The target is a protein from Nitrososphaerota that contains the ligand-binding domain of an AsnC/Lrp transcription regulator. The site considered here spans helices, strands and their connecting loops, mixing charged side chains with hydrophobic ones.

The target sequence: MAVQAYVFITTRAGKAKDVAEQVGKISGCRLACMITGRYDVLVLIEAEDLKKLTDTVLSKIHTIDGVERTETAIVV

The starting binder, an antibody Fv: VH: QVQLVQSGAEVKKPGASVKVSCKAFGYTFTTYIMHWVRQAPGQGLEWVGWIYPKFGVAKYAQKFQGRVTMTRDTSISTAYMELSRLRSDDTAVYYCARVDFYRHQDYFGVWGQGTMVTVSS VL: DIQMTQSPSSVSASVGDRVTIACRASQDIDDYLNWYQQRPGKAPQLLIYAADNLQSGVPSRFSGSGSGTDFTLTINSLQPEDFATYYCQQSDEKPYTFGGGTKLEIK

Predicted complex (target, then binder):
Amino acid sequence: MAVQAYVFITTRAGKAKDVAEQVGKISGCRLACMITGRYDVLVLIEAEDLKKLTDTVLSKIHTIDGVERTETAIVV
Amino acid sequence: QVQLVQSGAEVKKPGASVKVSCKAFGYTFTTYIMHWVRQAPGQGLEWVGWIYPKFGVAKYAQKFQGRVTMTRDTSISTAYMELSRLRSDDTAVYYCARVDFYRHQDYFGVWGQGTMVTVSS
Amino acid sequence: DIQMTQSPSSVSASVGDRVTIACRASQDIDDYLNWYQQRPGKAPQLLIYAADNLQSGVPSRFSGSGSGTDFTLTINSLQPEDFATYYCQQSDEKPYTFGGGTKLEIK
Repeated sequence: MAVQAYVFITTRAGKAKDVAEQVGKISGCRLACMITGRYDVLVLIEAEDLKKLTDTVLSKIHTIDGVERTETAIVV
Repeated sequence: QVQLVQSGAEVKKPGASVKVSCKAFGYTFTTYIMHWVRQAPGQGLEWVGWIYPKFGVAKYAQKFQGRVTMTRDTSISTAYMELSRLRSDDTAVYYCARVDFYRHQDYFGVWGQGTMVTVSS
Repeated sequence: DIQMTQSPSSVSASVGDRVTIACRASQDIDDYLNWYQQRPGKAPQLLIYAADNLQSGVPSRFSGSGSGTDFTLTINSLQPEDFATYYCQQSDEKPYTFGGGTKLEIK
């Protein structure tokens, strides 16, 4: 059973669009869009399990230029 | 059993539009991304775009941007691809394919039977 | 976009032969590589996922190998039903792109 998570991303000024586009390319990414408010990008990720989510998908997100912080909410 | 059933063949004139449907059976339609892939006669597979039915969010290949629209009706578990301003080089079989996820990656595990769209004057 | 290059574009072989098809990615895609078989007039069907994992119901004469940029599909002891076109497809980054295909024909 796959695990789903919402990831809220804060980006450097002017980077939200680029970050959303790059995150959207990740194979486990189901949704990546720019948002307003406290965060700049909203992401829905599907991963095999929590370990894969953390070790692979979140790590890929953090390598993207412009990503400053992420907060992850696991879907229950 | 899981399957995708597409609408029938279409013959169109240049400049017209076509809307192909893809009805899902045997699974929860909203939880799987649906891709559209086409194949011109004697040619390889070309990606058109994808839609996530849960949210109705779609992305399109740059080549089709501005001419393609992907939508869905979750009440009847059906995805749609509409291609406008048709040209003769849009003649192809159009497939819908469900993205399955296993281990750490996506693959196209379930394909529709294909819809032939012929564009001729 | 990640470009996928298949070779050869076609191959002619006899029943019982061993056939190898190559696929190369324009960048490192780890093991995010799938193989599909398409019989004439039919939709493609998954053969192999994650470079070397056989899909359920696929005969053991099919095997995949490789990681990074270079991948191969091997068919051992070719059968009549294996005459089809084979496509590789990367699933590392969207858009998920396909190789140009390899048509396997009966000699």

Binder residues carry H: for the heavy chain or L: for the light chain, and target residues have no prefix. Numbering is sequential along each chain and follows no antibody scheme. The site includes the stretch from G24 to A32, a strand and loop around E46 to E48, and a helix bearing K52, T56, V57 and K60. All structures and outcomes here come from a model's prediction of the interface, with nothing measured in a lab. Each candidate is compared with the baseline, the best design so far.

What happens when L:K94Y puts an aromatic ring in place of a lysine in CDR-L3? The candidate ranks worse, and the starting design remains the baseline. Neither version can be placed reliably on the target, so contacts cannot explain the difference.

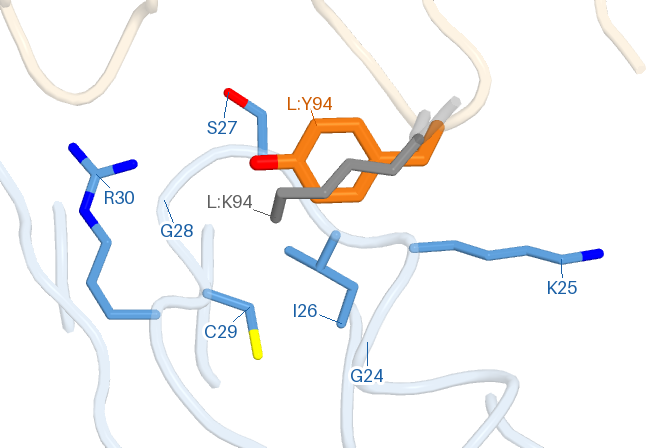
L:K94Y with target residues G24 to R30, showing the old side chain in gray, the new one in orange and the target's residues in blue. These views use one predicted model apiece and draw its polar contacts as dashes; the text counts only contacts that most of the models share.

How does H:F101M, in CDR-H3, fare? It ranks better and becomes the baseline. The antibody now takes a well-defined position, with the methionine resting against A2, E46 and A47. A flexible chain may fit this spot more easily than a rigid ring.

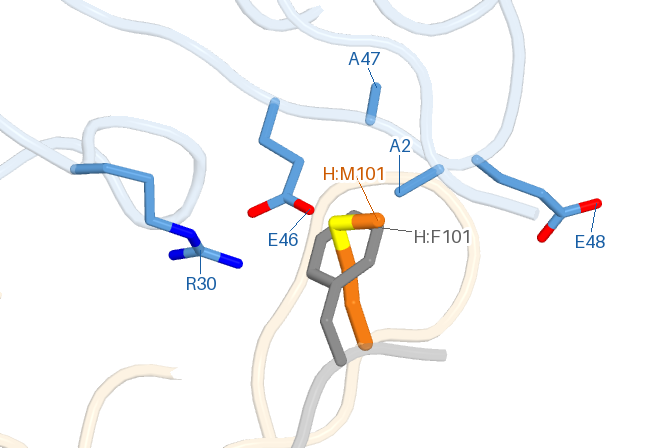
H:F101M with target residues A2, R30 and E46 to E48.

Further along that loop, what does H:D106T do? Predicted affinity is far lower, so the aspartate stays. H:D106 forms a salt bridge with R30, which neutral threonine cannot make. Losing that pairing may be why the model no longer settles on a binding position.

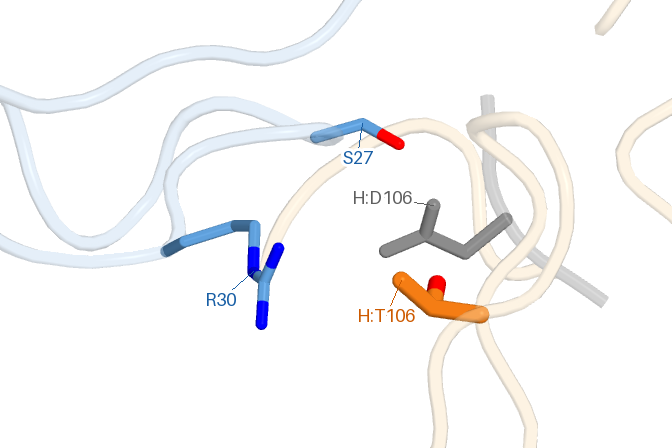
H:D106T with target residues S27 and R30.

What is the effect of L:Y32R in CDR-L1? It is predicted to impair binding and is dropped. The tyrosine lies against S27 and hydrogen-bonds to K60, whereas the arginine candidate has no dependable placement. Bringing a positive charge near K60 while removing the ring is plausibly unfavorable.

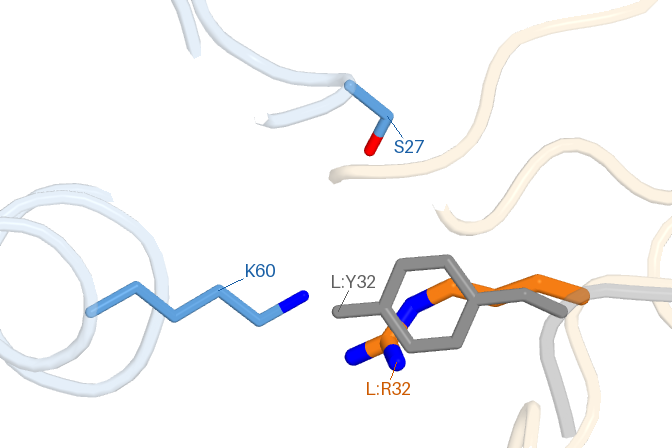
L:Y32R with target residues S27 and K60.

Where does H:M101W rank? Far worse than the baseline, which keeps its methionine. The fit against A2, E46 and A47 gives way to an uncertain complex. Taken with the starting phenylalanine, this suggests that bulky rings are hard to accommodate here.

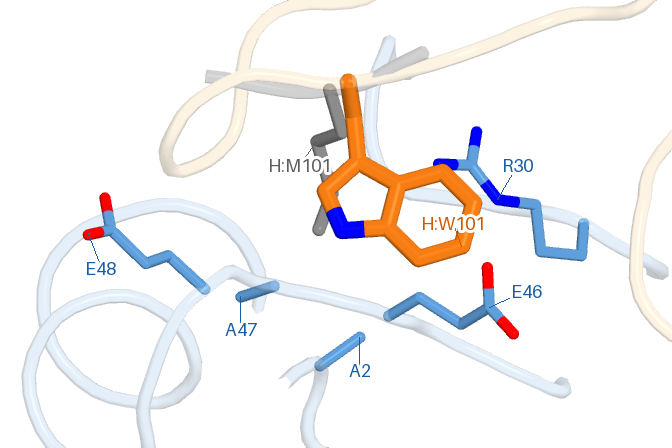
H:M101W with target residues A2, R30 and E46 to E48.

What follows from H:H104T, also in CDR-H3? The modelled interface improves greatly, and the mutation is carried forward. Histidine touches T56 and hydrogen-bonds to it. Threonine gives up that bond but nestles against K52, T56 and V57, keeping the hydrogen bond from its backbone to S27. The small branched side chain seems to suit the helix surface well enough to outweigh losses elsewhere: H:M101 leaves A2, and L:Y96 loses its hydrogen bond to the S27 backbone.

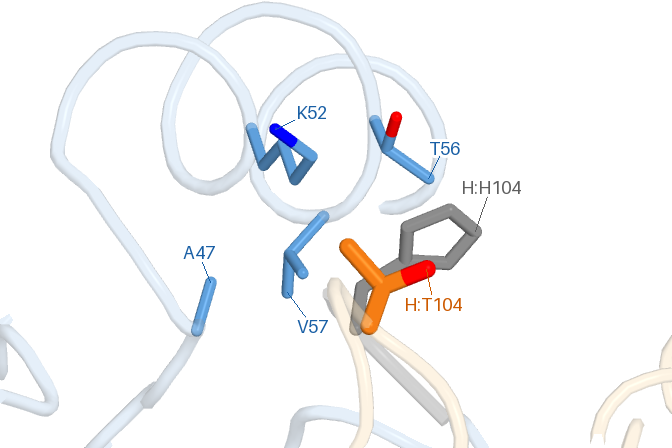
H:H104T with target residues A47, K52, T56 and V57.

How does the design respond to L:Y32F, which removes a hydroxyl? Predicted affinity is lower, and tyrosine is retained. Both rings rest on S27, and L:Y96 even regains its bond to the S27 backbone, so the contacts do not explain the result. The hydroxyl reaches K60 in an earlier baseline, but not in this one.

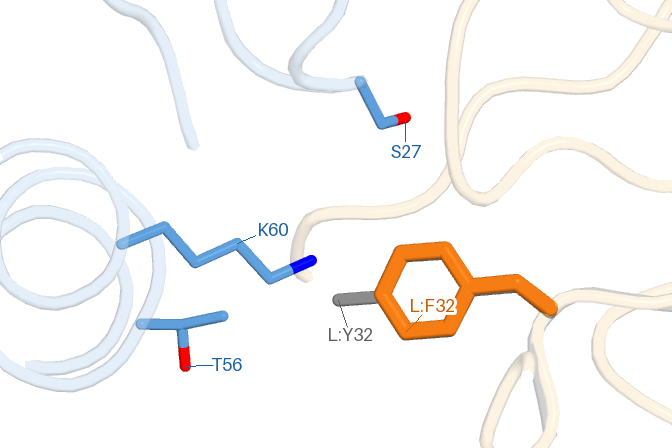
L:Y32F with target residues S27, T56 and K60.

What comes of changing two neighbors together, H:M101F + H:Y102T? The pair ranks far worse and is set aside. In the baseline, methionine meets E46 and A47 while tyrosine only grazes E48; after the change, the antibody's position is unclear. The ring at H:101 is a reasonable suspect, though the threonine's share cannot be separated.

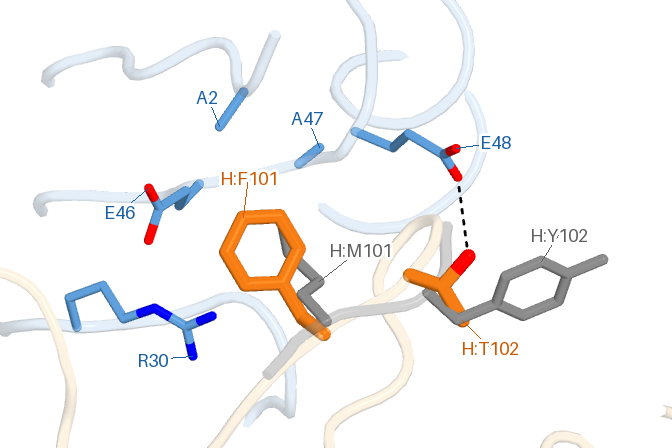
H:M101F + H:Y102T with target residues A2, R30 and E46 to E48.

And the single mutation H:Y102F? Predicted affinity is about the same, and the baseline stands. Either ring just brushes E48, so this hydroxyl appears to contribute little.

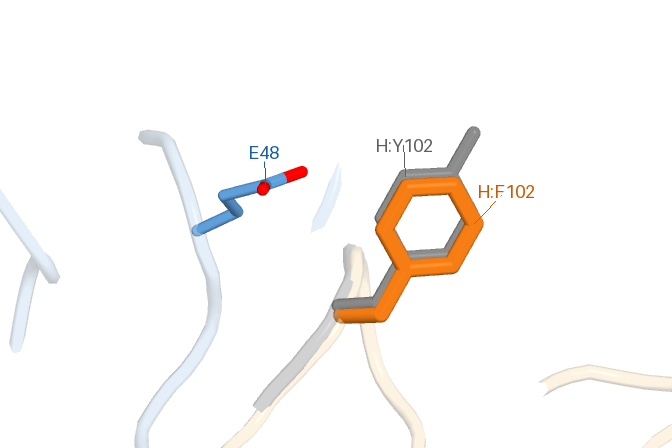
H:Y102F with target residue E48.

What does H:M101Y bring? The modelled interface deteriorates sharply, and methionine stays. Tyrosine touches A2 and R30 and hydrogen-bonds to E46, but loses methionine's close fit against E46 and A47. A new hydrogen bond apparently does not compensate for an ill-suited shape, in keeping with the other aromatics tried here.

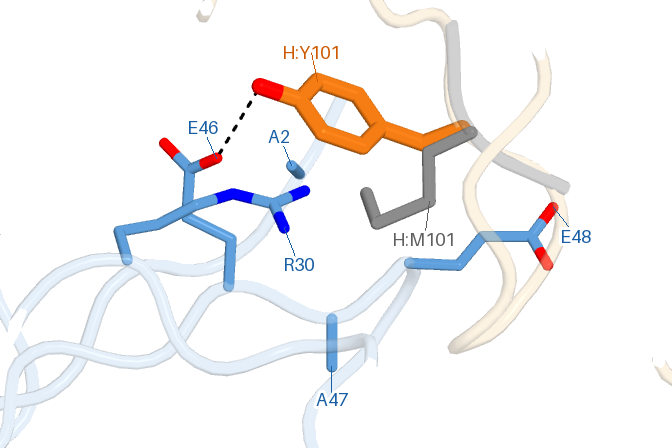
H:M101Y with target residues A2, R30 and E46 to E48.

How does H:D106N, an acid-to-amide exchange, compare? It ranks far worse and is not kept. Aspartate pairs with R30 and uses its backbone to hydrogen-bond to S27, while asparagine yields no trustworthy arrangement of the complex. Because the two are so alike in shape, this result and the threonine one point to the negative charge as what matters.

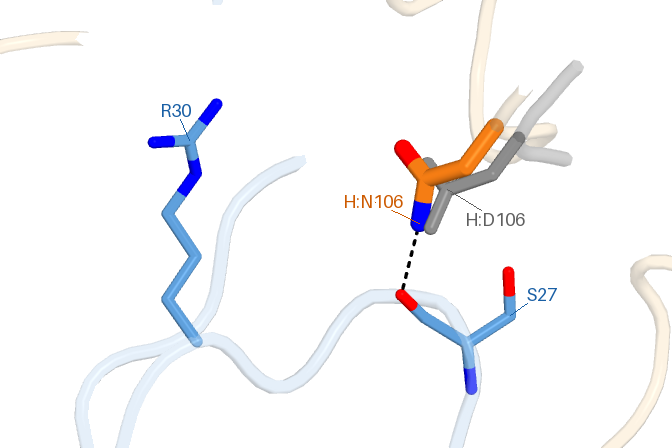
H:D106N with target residues S27 and R30.

Over in CDR-H1, what happens with H:I33S? It is predicted to improve binding and joins the baseline. Isoleucine presses against R30, which serine scarcely reaches. Meanwhile, in CDR-H2, H:W50 gains contact with R30 and H:F55 with Y6. The smaller residue may make room for those rings to approach the target.

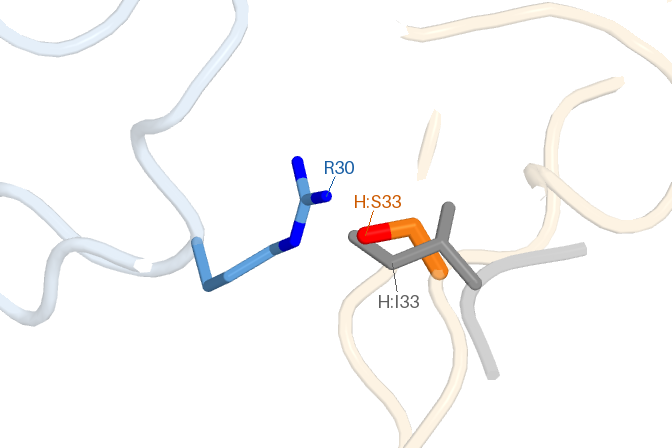
H:I33S with target residue R30.

Does H:M101I move the ranking? Hardly at all, so methionine remains. Isoleucine covers E46 and A47 just as methionine does, and H:D106 gains a hydrogen bond to the G28 backbone without evident benefit. The position seems to tolerate a branched aliphatic chain.

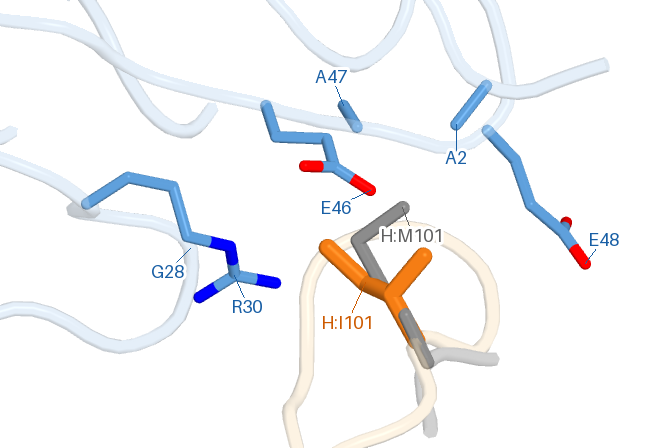
H:M101I with target residues A2, G28, R30 and E46 to E48.

What does reversing a charge with L:K94D do? It is predicted to impair binding severely, and lysine is kept. In the baseline, L:K94 hydrogen-bonds to the backbones of G24, I26 and C29, and lies along K25, with which it shares a backbone-to-backbone bond. The aspartate candidate cannot be positioned with any certainty. Lysine probably offers its amine to a cluster of carbonyl oxygens, a role that neither aspartate nor the earlier tyrosine would reproduce.

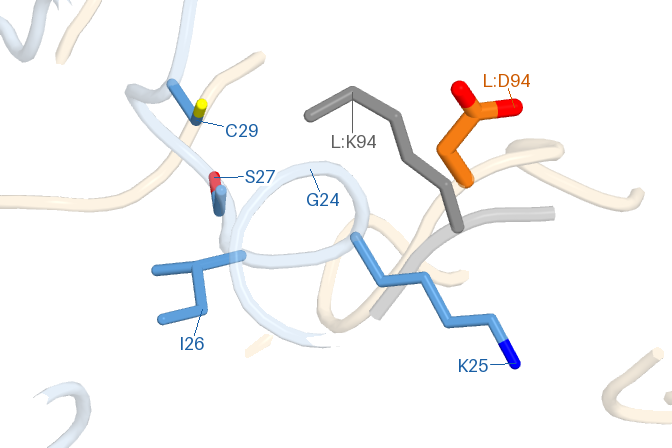
L:K94D with target residues G24 to S27 and C29.

How does H:R103D + H:T104H turn out? Predicted affinity is much lower, and neither mutation is adopted. Aspartate preserves arginine's backbone hydrogen bonds with E48 and its contact with K52. It adds a salt bridge to K52, but also brings negative charge close to E48. Histidine still touches T56 and V57 but misses K52, and L:Y96 loses a hydrogen bond to S27. Histidine's earlier showing suggests it bears some of the cost, leaving the aspartate's own effect unknown.

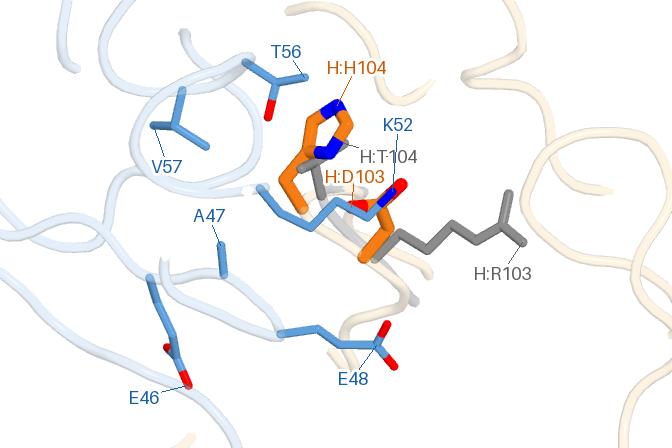
H:R103D + H:T104H with target residues E46 to E48, K52, T56 and V57.

What about H:M101L + H:Y102R? The modelled interface improves, and both enter the baseline. Leucine keeps the contacts with E46 and A47 and extends them to E48, while H:D106 gains a hydrogen bond to the G28 backbone. Arginine, like tyrosine, only skims E48, though its charge may suit this acidic patch. Neither mutation is tested alone, so the credit belongs to the pair.

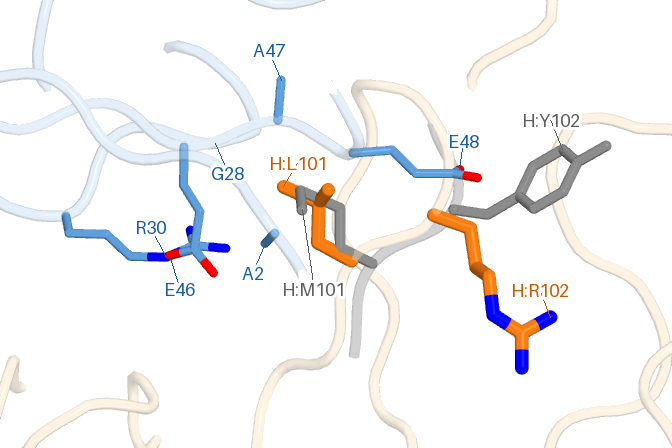
H:M101L + H:Y102R with target residues A2, G28, R30 and E46 to E48.

This candidate is the best of the series and ranks far better than the start. It carries H:I33S + H:F101L + H:Y102R + H:H104T, with the light chain unchanged.

Its sequence: VH: QVQLVQSGAEVKKPGASVKVSCKAFGYTFTTYSMHWVRQAPGQGLEWVGWIYPKFGVAKYAQKFQGRVTMTRDTSISTAYMELSRLRSDDTAVYYCARVDLRRTQDYFGVWGQGTMVTVSS VL: DIQMTQSPSSVSASVGDRVTIACRASQDIDDYLNWYQQRPGKAPQLLIYAADNLQSGVPSRFSGSGSGTDFTLTINSLQPEDFATYYCQQSDEKPYTFGGGTKLEIK

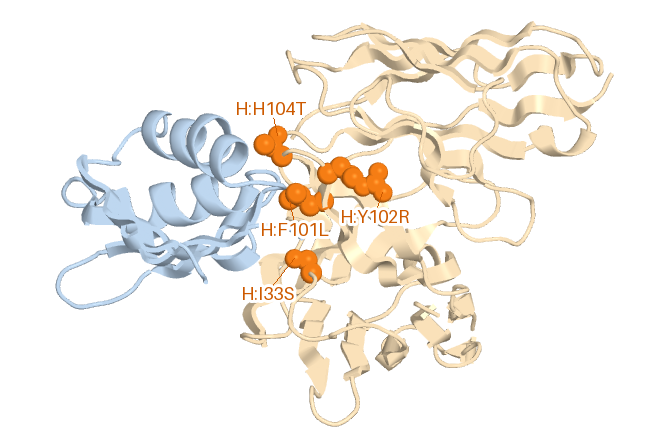
The whole final complex, with the target in pale blue, the binder in pale orange and side chains that differ from the start as orange spheres.

What, then, does this target want from a binder? The predictions favor an aspartate at H:106 to pair with R30, a lysine at L:94 to bond with the backbones of G24, I26 and C29, and a tyrosine at L:32 beside S27 and K60. In CDR-H3 they prefer a medium-sized, nonaromatic hydrophobic residue at H:101 against E46 and A47, and a compact threonine at H:104 against the helix. A small serine is favored at H:33, apparently letting H:W50 and H:F55 reach the target. H:102 makes little direct contact, with arginine favored in combination with leucine at H:101. The final model also has the H:R103 backbone bonded to E48, H:Y52 hydrogen-bonded to Q4 and L:D92 paired with K60, though no candidate isolates these contributions.

The predictions argue against aromatic rings at H:101, histidine at H:104, a neutral residue at H:106, tyrosine or aspartate at L:94, and arginine or phenylalanine at L:32.